The target was an N-acetylmuramoyl-L-alanine amidase domain-containing protein from Acidimicrobiia.

Target sequence: MKPEVDHQREERRSSMQDPNESFTVRGLSPTLPIHATSRVAASASDVWAILQEPGNLANVHPFCKSNPVERWPGPSGRDHVHYYSGVHYQRDVLEWIEGSGYDLIVGPPSGKIAIANWRILPSSQSTCDFGIEVTSYVRSDADPVKLEAYNTNVIQTISAYLDSVVRGVAHFAETGSPVNKNQFGAHQVYSPETQQ

Starting minibinder: MEDVMFFLKFGDPEFLYALLWLYDDGEDQIKESEVEKFTDEDYKELKEIYEDLVEENPDLSIEDIIALFVEKVKEFIKSK

Predicted structure:
């Protein structure tokens, strides 16, 4: 007979997982973390209020065509990013840090590919720094030479993405005006300038 | 459904090659020069090939689908 208490402990333990463990089961390992930060001429609480709004990516994310929400805000949050390129990522909250940010596991619905850490660091009563760090995951048994070539090619691509997003958050927090598509430049992966 | 599709639709040949190479375990590996030659029509055909793999393999992870796609890209290159 299985006691009810053992079931609760097991569910709590598995819901408090190390993010690497969910990728490790799939045979995936983390690659180089990539960061971007923007100074924001608005308070940390102003930025936090923005990030708490369901569908906030429509206002702050220059590559986001739409931001449908299943659950947001909170530690059980889940939403979607439909990029202008047609890419579709799901975002699940791993940790909700009230007032300061959150950790997300993100990627196509067919399989998550990265962890994204969003952070607000107060600098004065009327300013803060806002940053995002992304850690992508790839096959654990990759040839080290091939992994290095992949990392070399991905750094600039991911850095350009993050730079635009942090600047979008800063723009909306400072002006109250939603960012325009590609306001800080197009992105070959998420919102290309082409035509098509 | 539109998982890795952006690489096939709006491809950056260097990034596409690096991703394919990362998952290419075969003896006859894809060459960067072959990916660099892909035309818009080639990307459209490769997109359909990828979509078929996703549809035919609904229980496979994205990393396993990418590994299958690598082999399809090799077949595609040989057919040219």
């Amino acid at each position: 007979m299985k006691p009810e208490v053992d079931h609760q402990r097991e569910e709590r333990r598995s819901s408090m997982q190390d993010p690497n463990e969910s990728f490790t089961v799939r045979g995936l390992s983390p690659t180089l973390p990539i960061h971007a930060t923007s100074r924001v001429a608005a308070s940390a609480s102003d930025v936090w209020a923005i990030l708490q709004e369901p569908g906030n990516l429509a206002n702050v994310h220059p590559f986001c065509k739409s931001n449908p929400v299943e659950r947001w805000p909170g530690p059980s949050g889940r939403d979607h990013v439909h990029y202008y390129s047609g890419v579709h990522y799901q975002r699940d909250v791993l940790e909700w840090i009230e007032g300061s940010g959150y950790d997300l596991i993100v990627g196509p619905p067919s399989g998550k590919i990265a962890i994204a850490n969003w952070r607000i660091l107060p600098s004065s009563q009327s300013t803060c720094d806002f940053g995002i760090e992304v850690t992508s995951y790839v096959r654990s048994d990759a040839d080290p030479v091939k992994l290095e070539a992949y990392n070399t090619n991905v750094i600039q691509t991911i850095s350009a993405y993050l730079d635009s997003v942090v600047r979008g958050v800063a723009h909306f927090a400072e002006t109250g005006s939603p960012v325009n598509k590609n306001q800080f430049g197009a992105h070959q992966v998420y919102s290309p300038e082409t035509q098509q | 459904m539109e998982d890795v599709m952006f690489f096939l639709k709006f491809g950056d040949p260097e990034f596409l090659y690096a991703l394919l190479w990362l998952y290419d375990d075969g003896e006859d590996q894809i060459k960067e020069s072959e990916v660099e030659k892909f035309t818009d029509e080639d990307y459209k055909e490769l997109k359909e090939i990828y979509e078929d793999l996703v549809e035919e393999n609904p229980d496979l992870s994205i990393e396993d689908i990418i590994a299958l796609f690598v082999e399809k890209v090799k077949e595609f290159i040989k057919s040219k």

All structures and binding outcomes here were computed from models of the complex, not measured.

The first candidate combined L22→V and D24→Y, and it ranked far worse than the start. In binder helix 2, L22 had nestled among target V138, A142, K146, L147 and Y150, while the backbone of loop residue D24 hydrogen-bonded to target K146. The variant had no reliable predicted placement. A shorter valine may have underfilled that patch, though the two swaps were not separated.

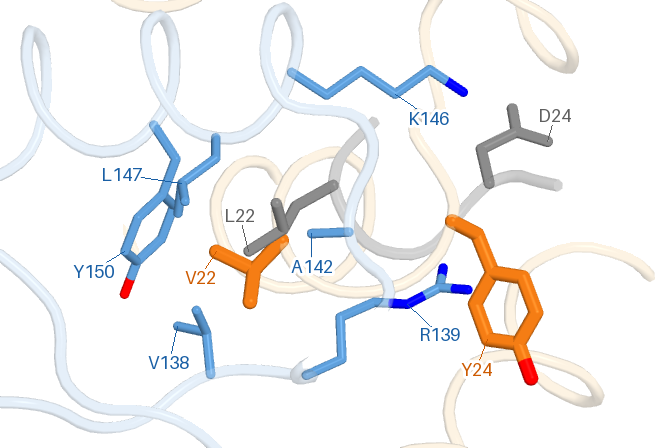
L22→V and D24→Y laid onto the earlier pose near target V138, R139, K146 and Y150, with old side chains gray, new ones orange and target residues blue. Each close-up shows one of several predicted models, with close polar atoms joined by dashes; only those that persist from model to model count as bonds in the text.

With E63→L alone, in binder helix 5, predicted affinity fell sharply. The glutamate had formed a salt bridge with target R26 and rested against target L28. Losing that charge pair may have been too costly for the starting interface, but the model gave no dependable pose in which to check.

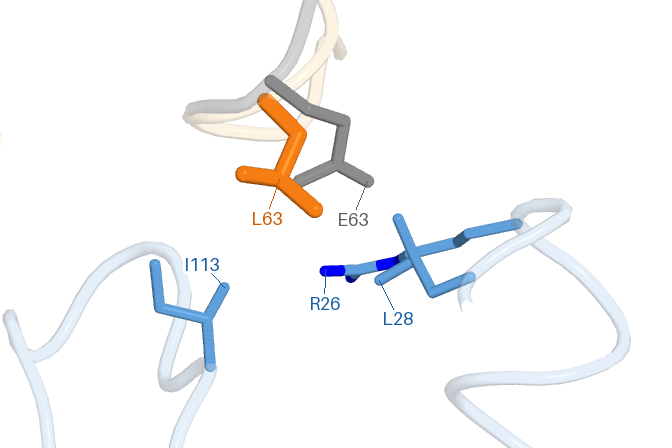
E63→L beside target R26, L28 and I113.

Pairing F10→R with L22→V was predicted to impair binding severely. F10, in binder helix 1, had touched target Q196, and L22 had occupied the patch around target V138 and Y150. No convincing complex emerged. Two poor results with V22 cast suspicion on that shorter, β-branched side chain, although it never appeared alone.

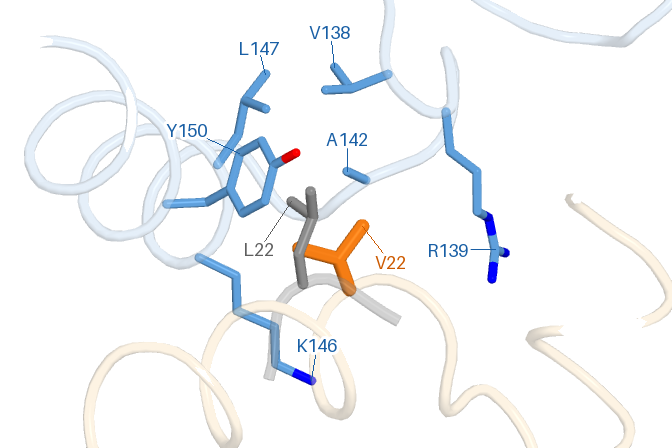
L22→V among target V138, R139, A142, K146, L147 and Y150.

Next came E2→P with F15→L, which ranked far better. In the binder's N-terminal loop, E2 had lain against target G86, whereas P2 only grazed target I113 and Y150. In helix 2, L15 kept the phenylalanine's contacts with target N153 and V154 but gave up Y150. The binder shifted, bringing its F7 onto target Y150 and V154 and moving its F6 from target V87 to H187, while L22 and E63 each lost some packing. Leucine may have left room for F7, and proline may have stiffened the terminus, but neither can be credited separately. Both were carried forward into the parent sequence, the best design so far.

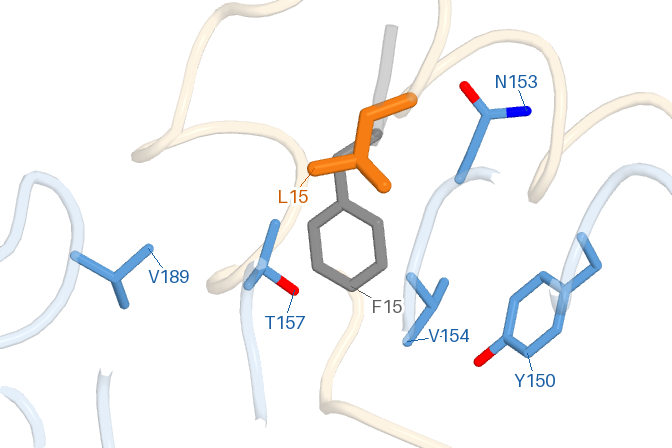
F15→L with target Y150, N153, V154, T157 and V189.

On that parent sequence, D3→E plus Y23→N ranked far worse. Binder loop residue D3 had only brushed target Y89, P108 and I113, but Y23 in helix 2 had both leaned on target R139 and hydrogen-bonded to its backbone. Asparagine lacks tyrosine's reach and broad ring, a plausible cause, though the variant could not be placed with confidence.

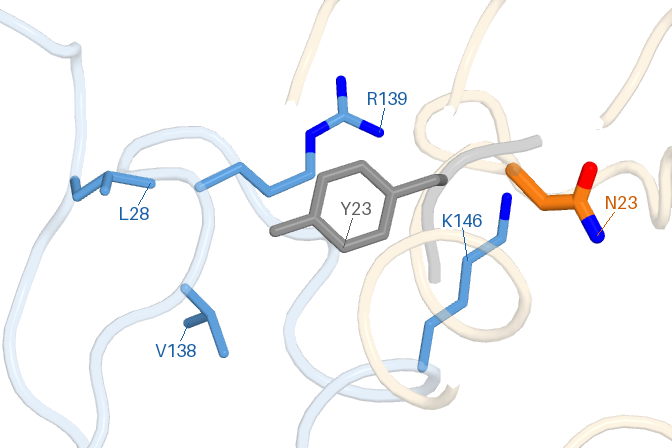
Y23→N laid onto the earlier pose, near target L28, V138, R139 and K146.

Swapping M1→R and P2→I together sent predicted affinity steeply down. Binder M1 had contacted target I113 and made backbone-to-backbone hydrogen bonds with target I113 and Y137. Neither new residue held a consistent contact, and binder F7 left target Y150 and V154. New contacts from binder K9 and F10 to target S85 apparently could not make up for a detached N-terminus.

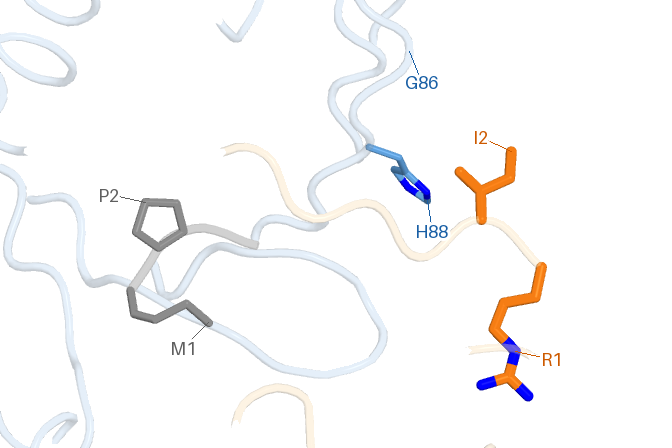
M1→R and P2→I near target G86 and H88, with the old binder laid onto the new pose.

The candidate carrying L15→R and Y23→F ranked far below the parent sequence. Arginine put a charge where binder L15 had met target N153 and V154, and phenylalanine removed the hydroxyl that presumably bonded to the backbone of target R139. Either could have done the damage, and there was no trustworthy pose to tell them apart.

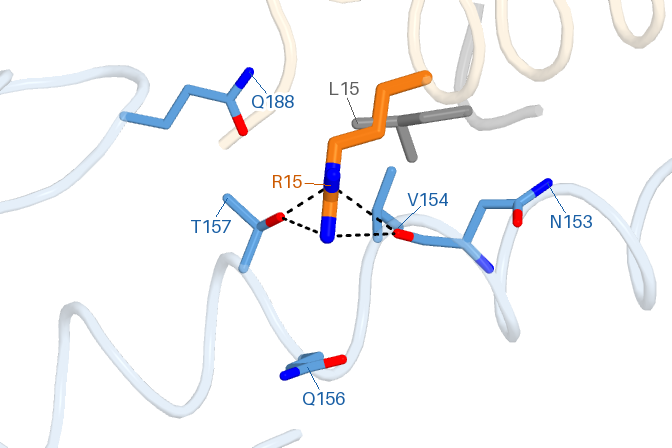
L15→R with target N153, V154, Q156, T157 and Q188.

A18→Y together with Y23→Q was predicted to weaken binding greatly. Binder A18, in helix 2, had sat against target N153, where a tyrosine may be too bulky. Glutamine could still form hydrogen bonds but offered no ring to lay against target R139. Both readings are tentative, since the binder's position became uncertain.

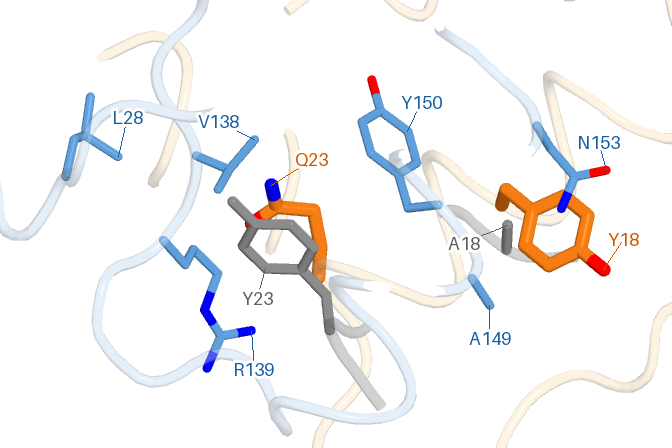
A18→Y and Y23→Q near target L28, V138, R139, A149, Y150 and N153.

The single swap E14→D, in helix 2, ranked far worse. Both acids only skimmed target N153. Elsewhere, binder A18 gained target Y150, but binder F6, K9 and F10 lost target H187, V189 and T157, respectively. The local contact does not explain so large a drop. Aspartate's lower helix propensity might have disturbed how the helices sat.

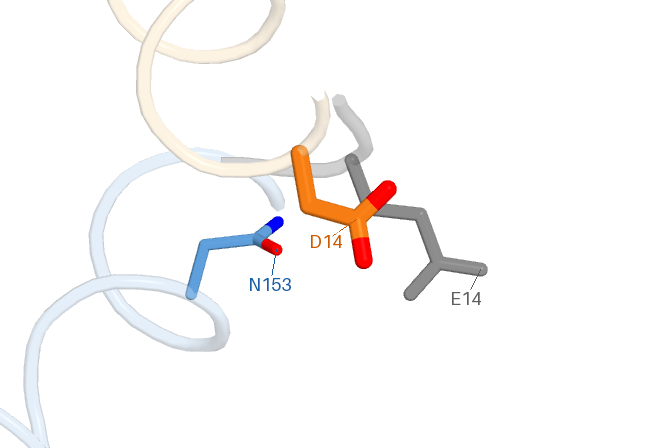
E14→D beside target N153.

After D3→F, predicted affinity dropped a long way. The binder's aspartate had been at the fringe of target Y89, P108 and I113, yet the phenylalanine found no lasting contact and the binder adopted a different pose. Nearby hydrophobic residues were evidently no guarantee that an aromatic ring would fit.

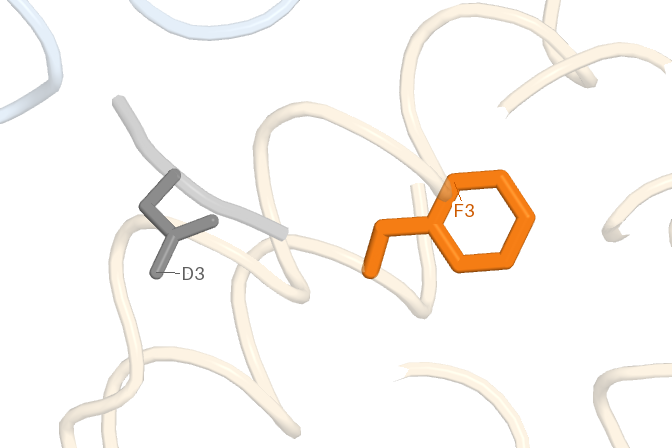
D3→F with the old binder laid onto the new pose and no target residue close enough to draw.

A18→L also stood alone, and it ranked far worse. The leucine reached target A149 and Y150 as well as the N153 that alanine had touched, and binder helix 5 gained some packing. However, binder L15 lost target V154, and binder F6 and F10 lost target H187 and V189. The added bulk may have wedged neighboring parts of the interface apart, which would also fit the earlier tyrosine result.

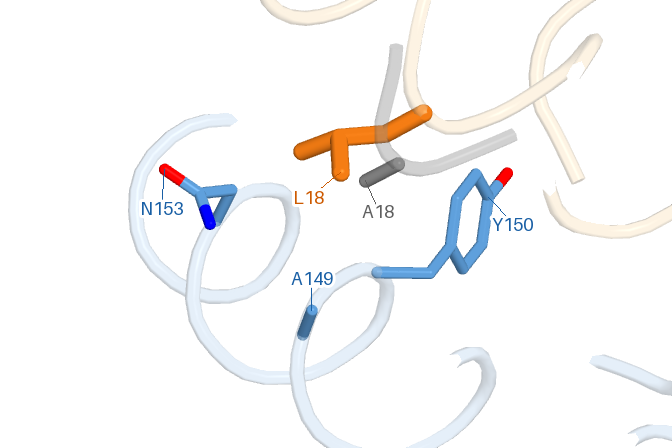
A18→L against target A149, Y150 and N153.

Combining L19→V with D24→W was predicted to impair binding heavily. In helix 2, L19 had pressed against target Y150, which valine hardly reached. The backbone hydrogen bond from binder position 24 moved from target K146 to R139. New hydrogen bonds formed to target S85 and S110, but binder K9 and L15 lost target V189 and V154. The lost nonpolar packing may have outweighed those gains.

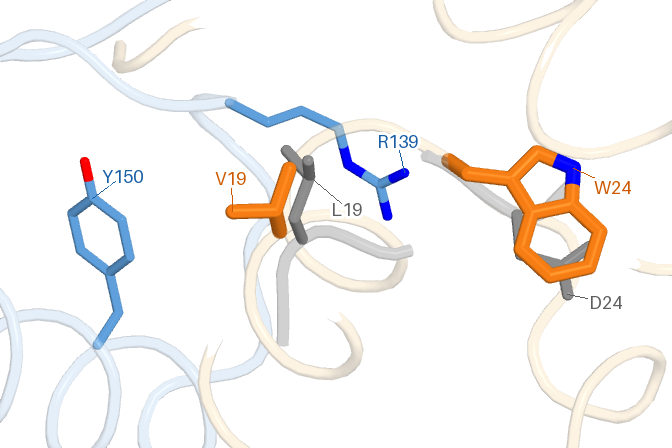
D24→W and L19→V near target R139 and Y150, with the old binder laid onto the new pose.

With L19→I and Y23→W, the candidate ranked worse. Binder I19 still met target Y150 and W23 still lay against target R139, but the hydrogen bond to the R139 backbone was gone. Binder F7 also traded target Y150 and V154 for V189. Preserving the local packing may explain why this loss was milder than in the other candidates that replaced Y23.

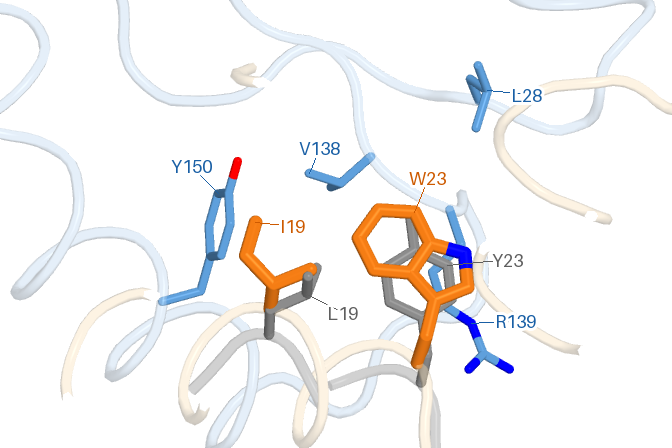
Y23→W and L19→I with target L28, V138, R139 and Y150.

Y23→R and D25→P together lowered predicted affinity drastically. Both binder residues had held target R139, Y23 through packing and a hydrogen bond, and loop residue D25 through a salt bridge. The swaps removed the negative partner and put a positive charge near that arginine, so repulsion is a reasonable guess, although no credible pose was obtained.

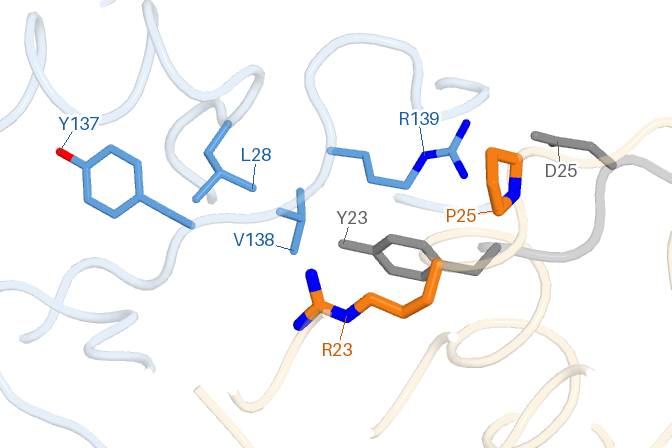
Y23→R and D25→P near target L28, Y137, V138 and R139.

E63→L was then tried on the parent sequence containing P2 and L15, and it ranked better. The salt bridge to target R26 disappeared, but leucine kept target L28 and added G27 and R139. At the binder's N-terminus, M1 gained a backbone hydrogen bond to target Y89 and packing with V134, and P2 reached target I158, while binder I62 lost target G111. The same swap had ranked far worse on the starting design, so the shifted pose probably made a nonpolar side chain more useful here than a charge. L63 joined the parent sequence.

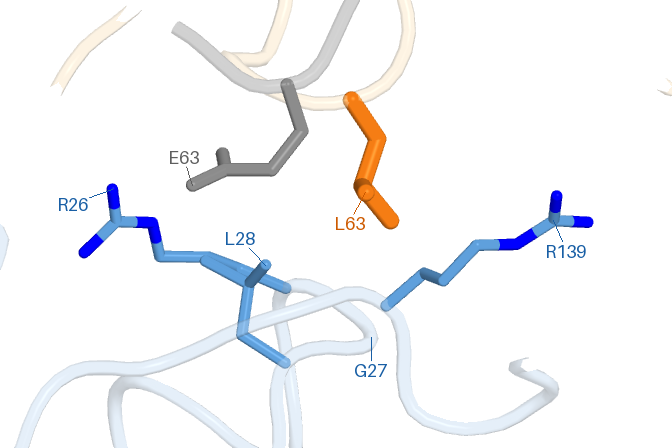
E63→L with target R26, G27, L28 and R139.

F10→S with E14→K was predicted to improve binding. Binder F10 had covered target T157, Q188 and V189, whereas serine only grazed the latter two. K14, like the glutamate, scarcely met target N153. Elsewhere, binder M1 gained target V106, D3 settled against target P108, and K9 hydrogen-bonded to the backbone of target S85. A smaller residue 10 may have let helix 1 settle, or the charge reversal may have helped. Binder F6 lost target H187, as in several poorer candidates, so that contact seems dispensable. Both swaps were kept.

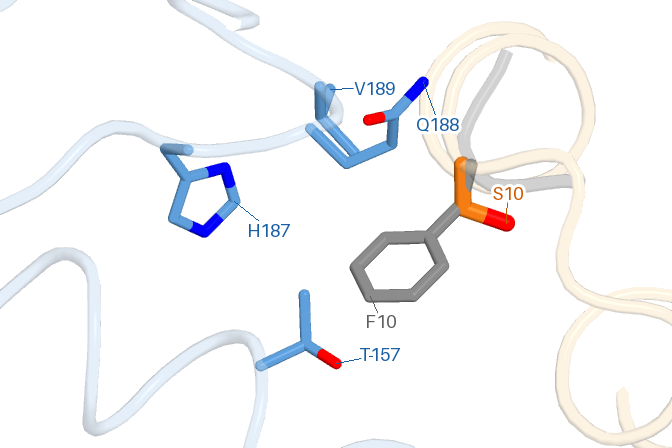
F10→S near target T157, H187, Q188 and V189.

G11→K, in the loop after binder helix 1, left predicted affinity essentially unchanged. Glycine had made no persistent contact, and lysine only brushed target Q188 and Q196, suggesting a position at the rim. Binder K9 added a backbone hydrogen bond to target Q188 and L15 reached target T157, without evident benefit. The parent sequence kept G11.

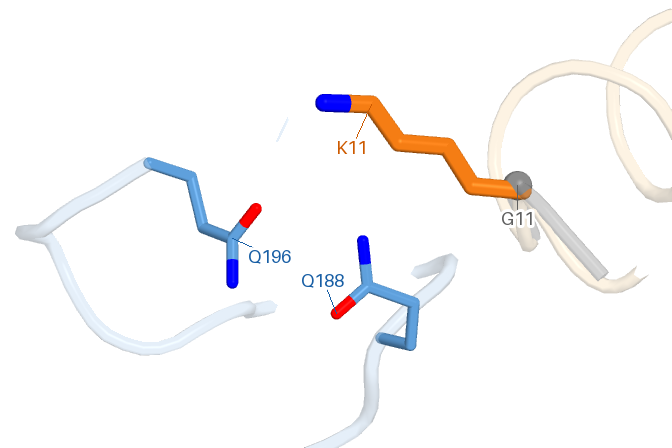
G11→K beside target Q188 and Q196.

The best design overall carried E2→P, F10→S, E14→K, F15→L and E63→L. It ranked far better than the start, and its interface was predicted with confidence.

Final sequence: MPDVMFFLKSGDPKLLYALLWLYDDGEDQIKESEVEKFTDEDYKELKEIYEDLVEENPDLSILDIIALFVEKVKEFIKSK

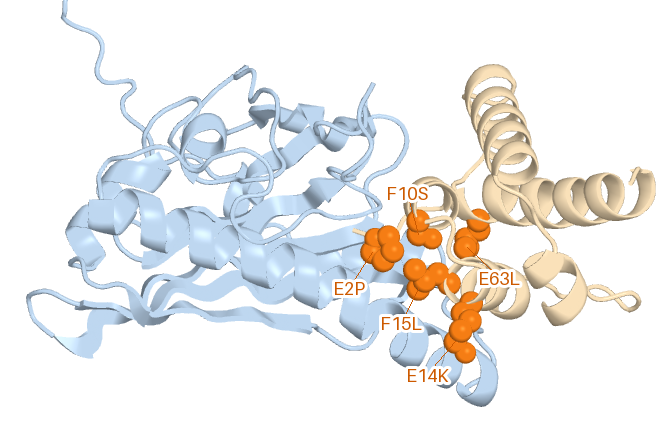
The whole final complex, with the target pale blue, the binder pale orange and side chains that differ from the start as orange spheres.

Taken together, the predictions favored a binder whose helix 2 fitted closely along the target helix spanning K146 to V154. That meant leucine at 15, a small alanine at 18, W21 against target K146 and A149, and leucine at 22 among target V138, L147 and Y150. Target R139 was best served by binder Y23, offering both a ring and a hydrogen bond, and by an acidic D25, though swaps at those positions always came in pairs.

At the N-terminus, the models favored nonpolar M1 among target Y89, V106, V134 and Y161, followed by proline against target S136 and I158. Aromatic F6 covered target T157, V189 and Y190, and F7 covered target Y150 and V154. Binder I62 and L63 supplied nonpolar packing around target L28, with leucine preferred at 63 only once P2 and L15 were present. Serine at 10 and lysine at 14 were favored as a pair at the rim.

The predictions argued most directly against extra bulk at binder position 18, phenylalanine at 3 and aspartate at 14. On the weaker evidence of paired swaps, they also disfavored arginine at 1 or 15, valine at 19 or 22, large aromatics at 24, and replacing the tyrosine and aspartate that held target R139.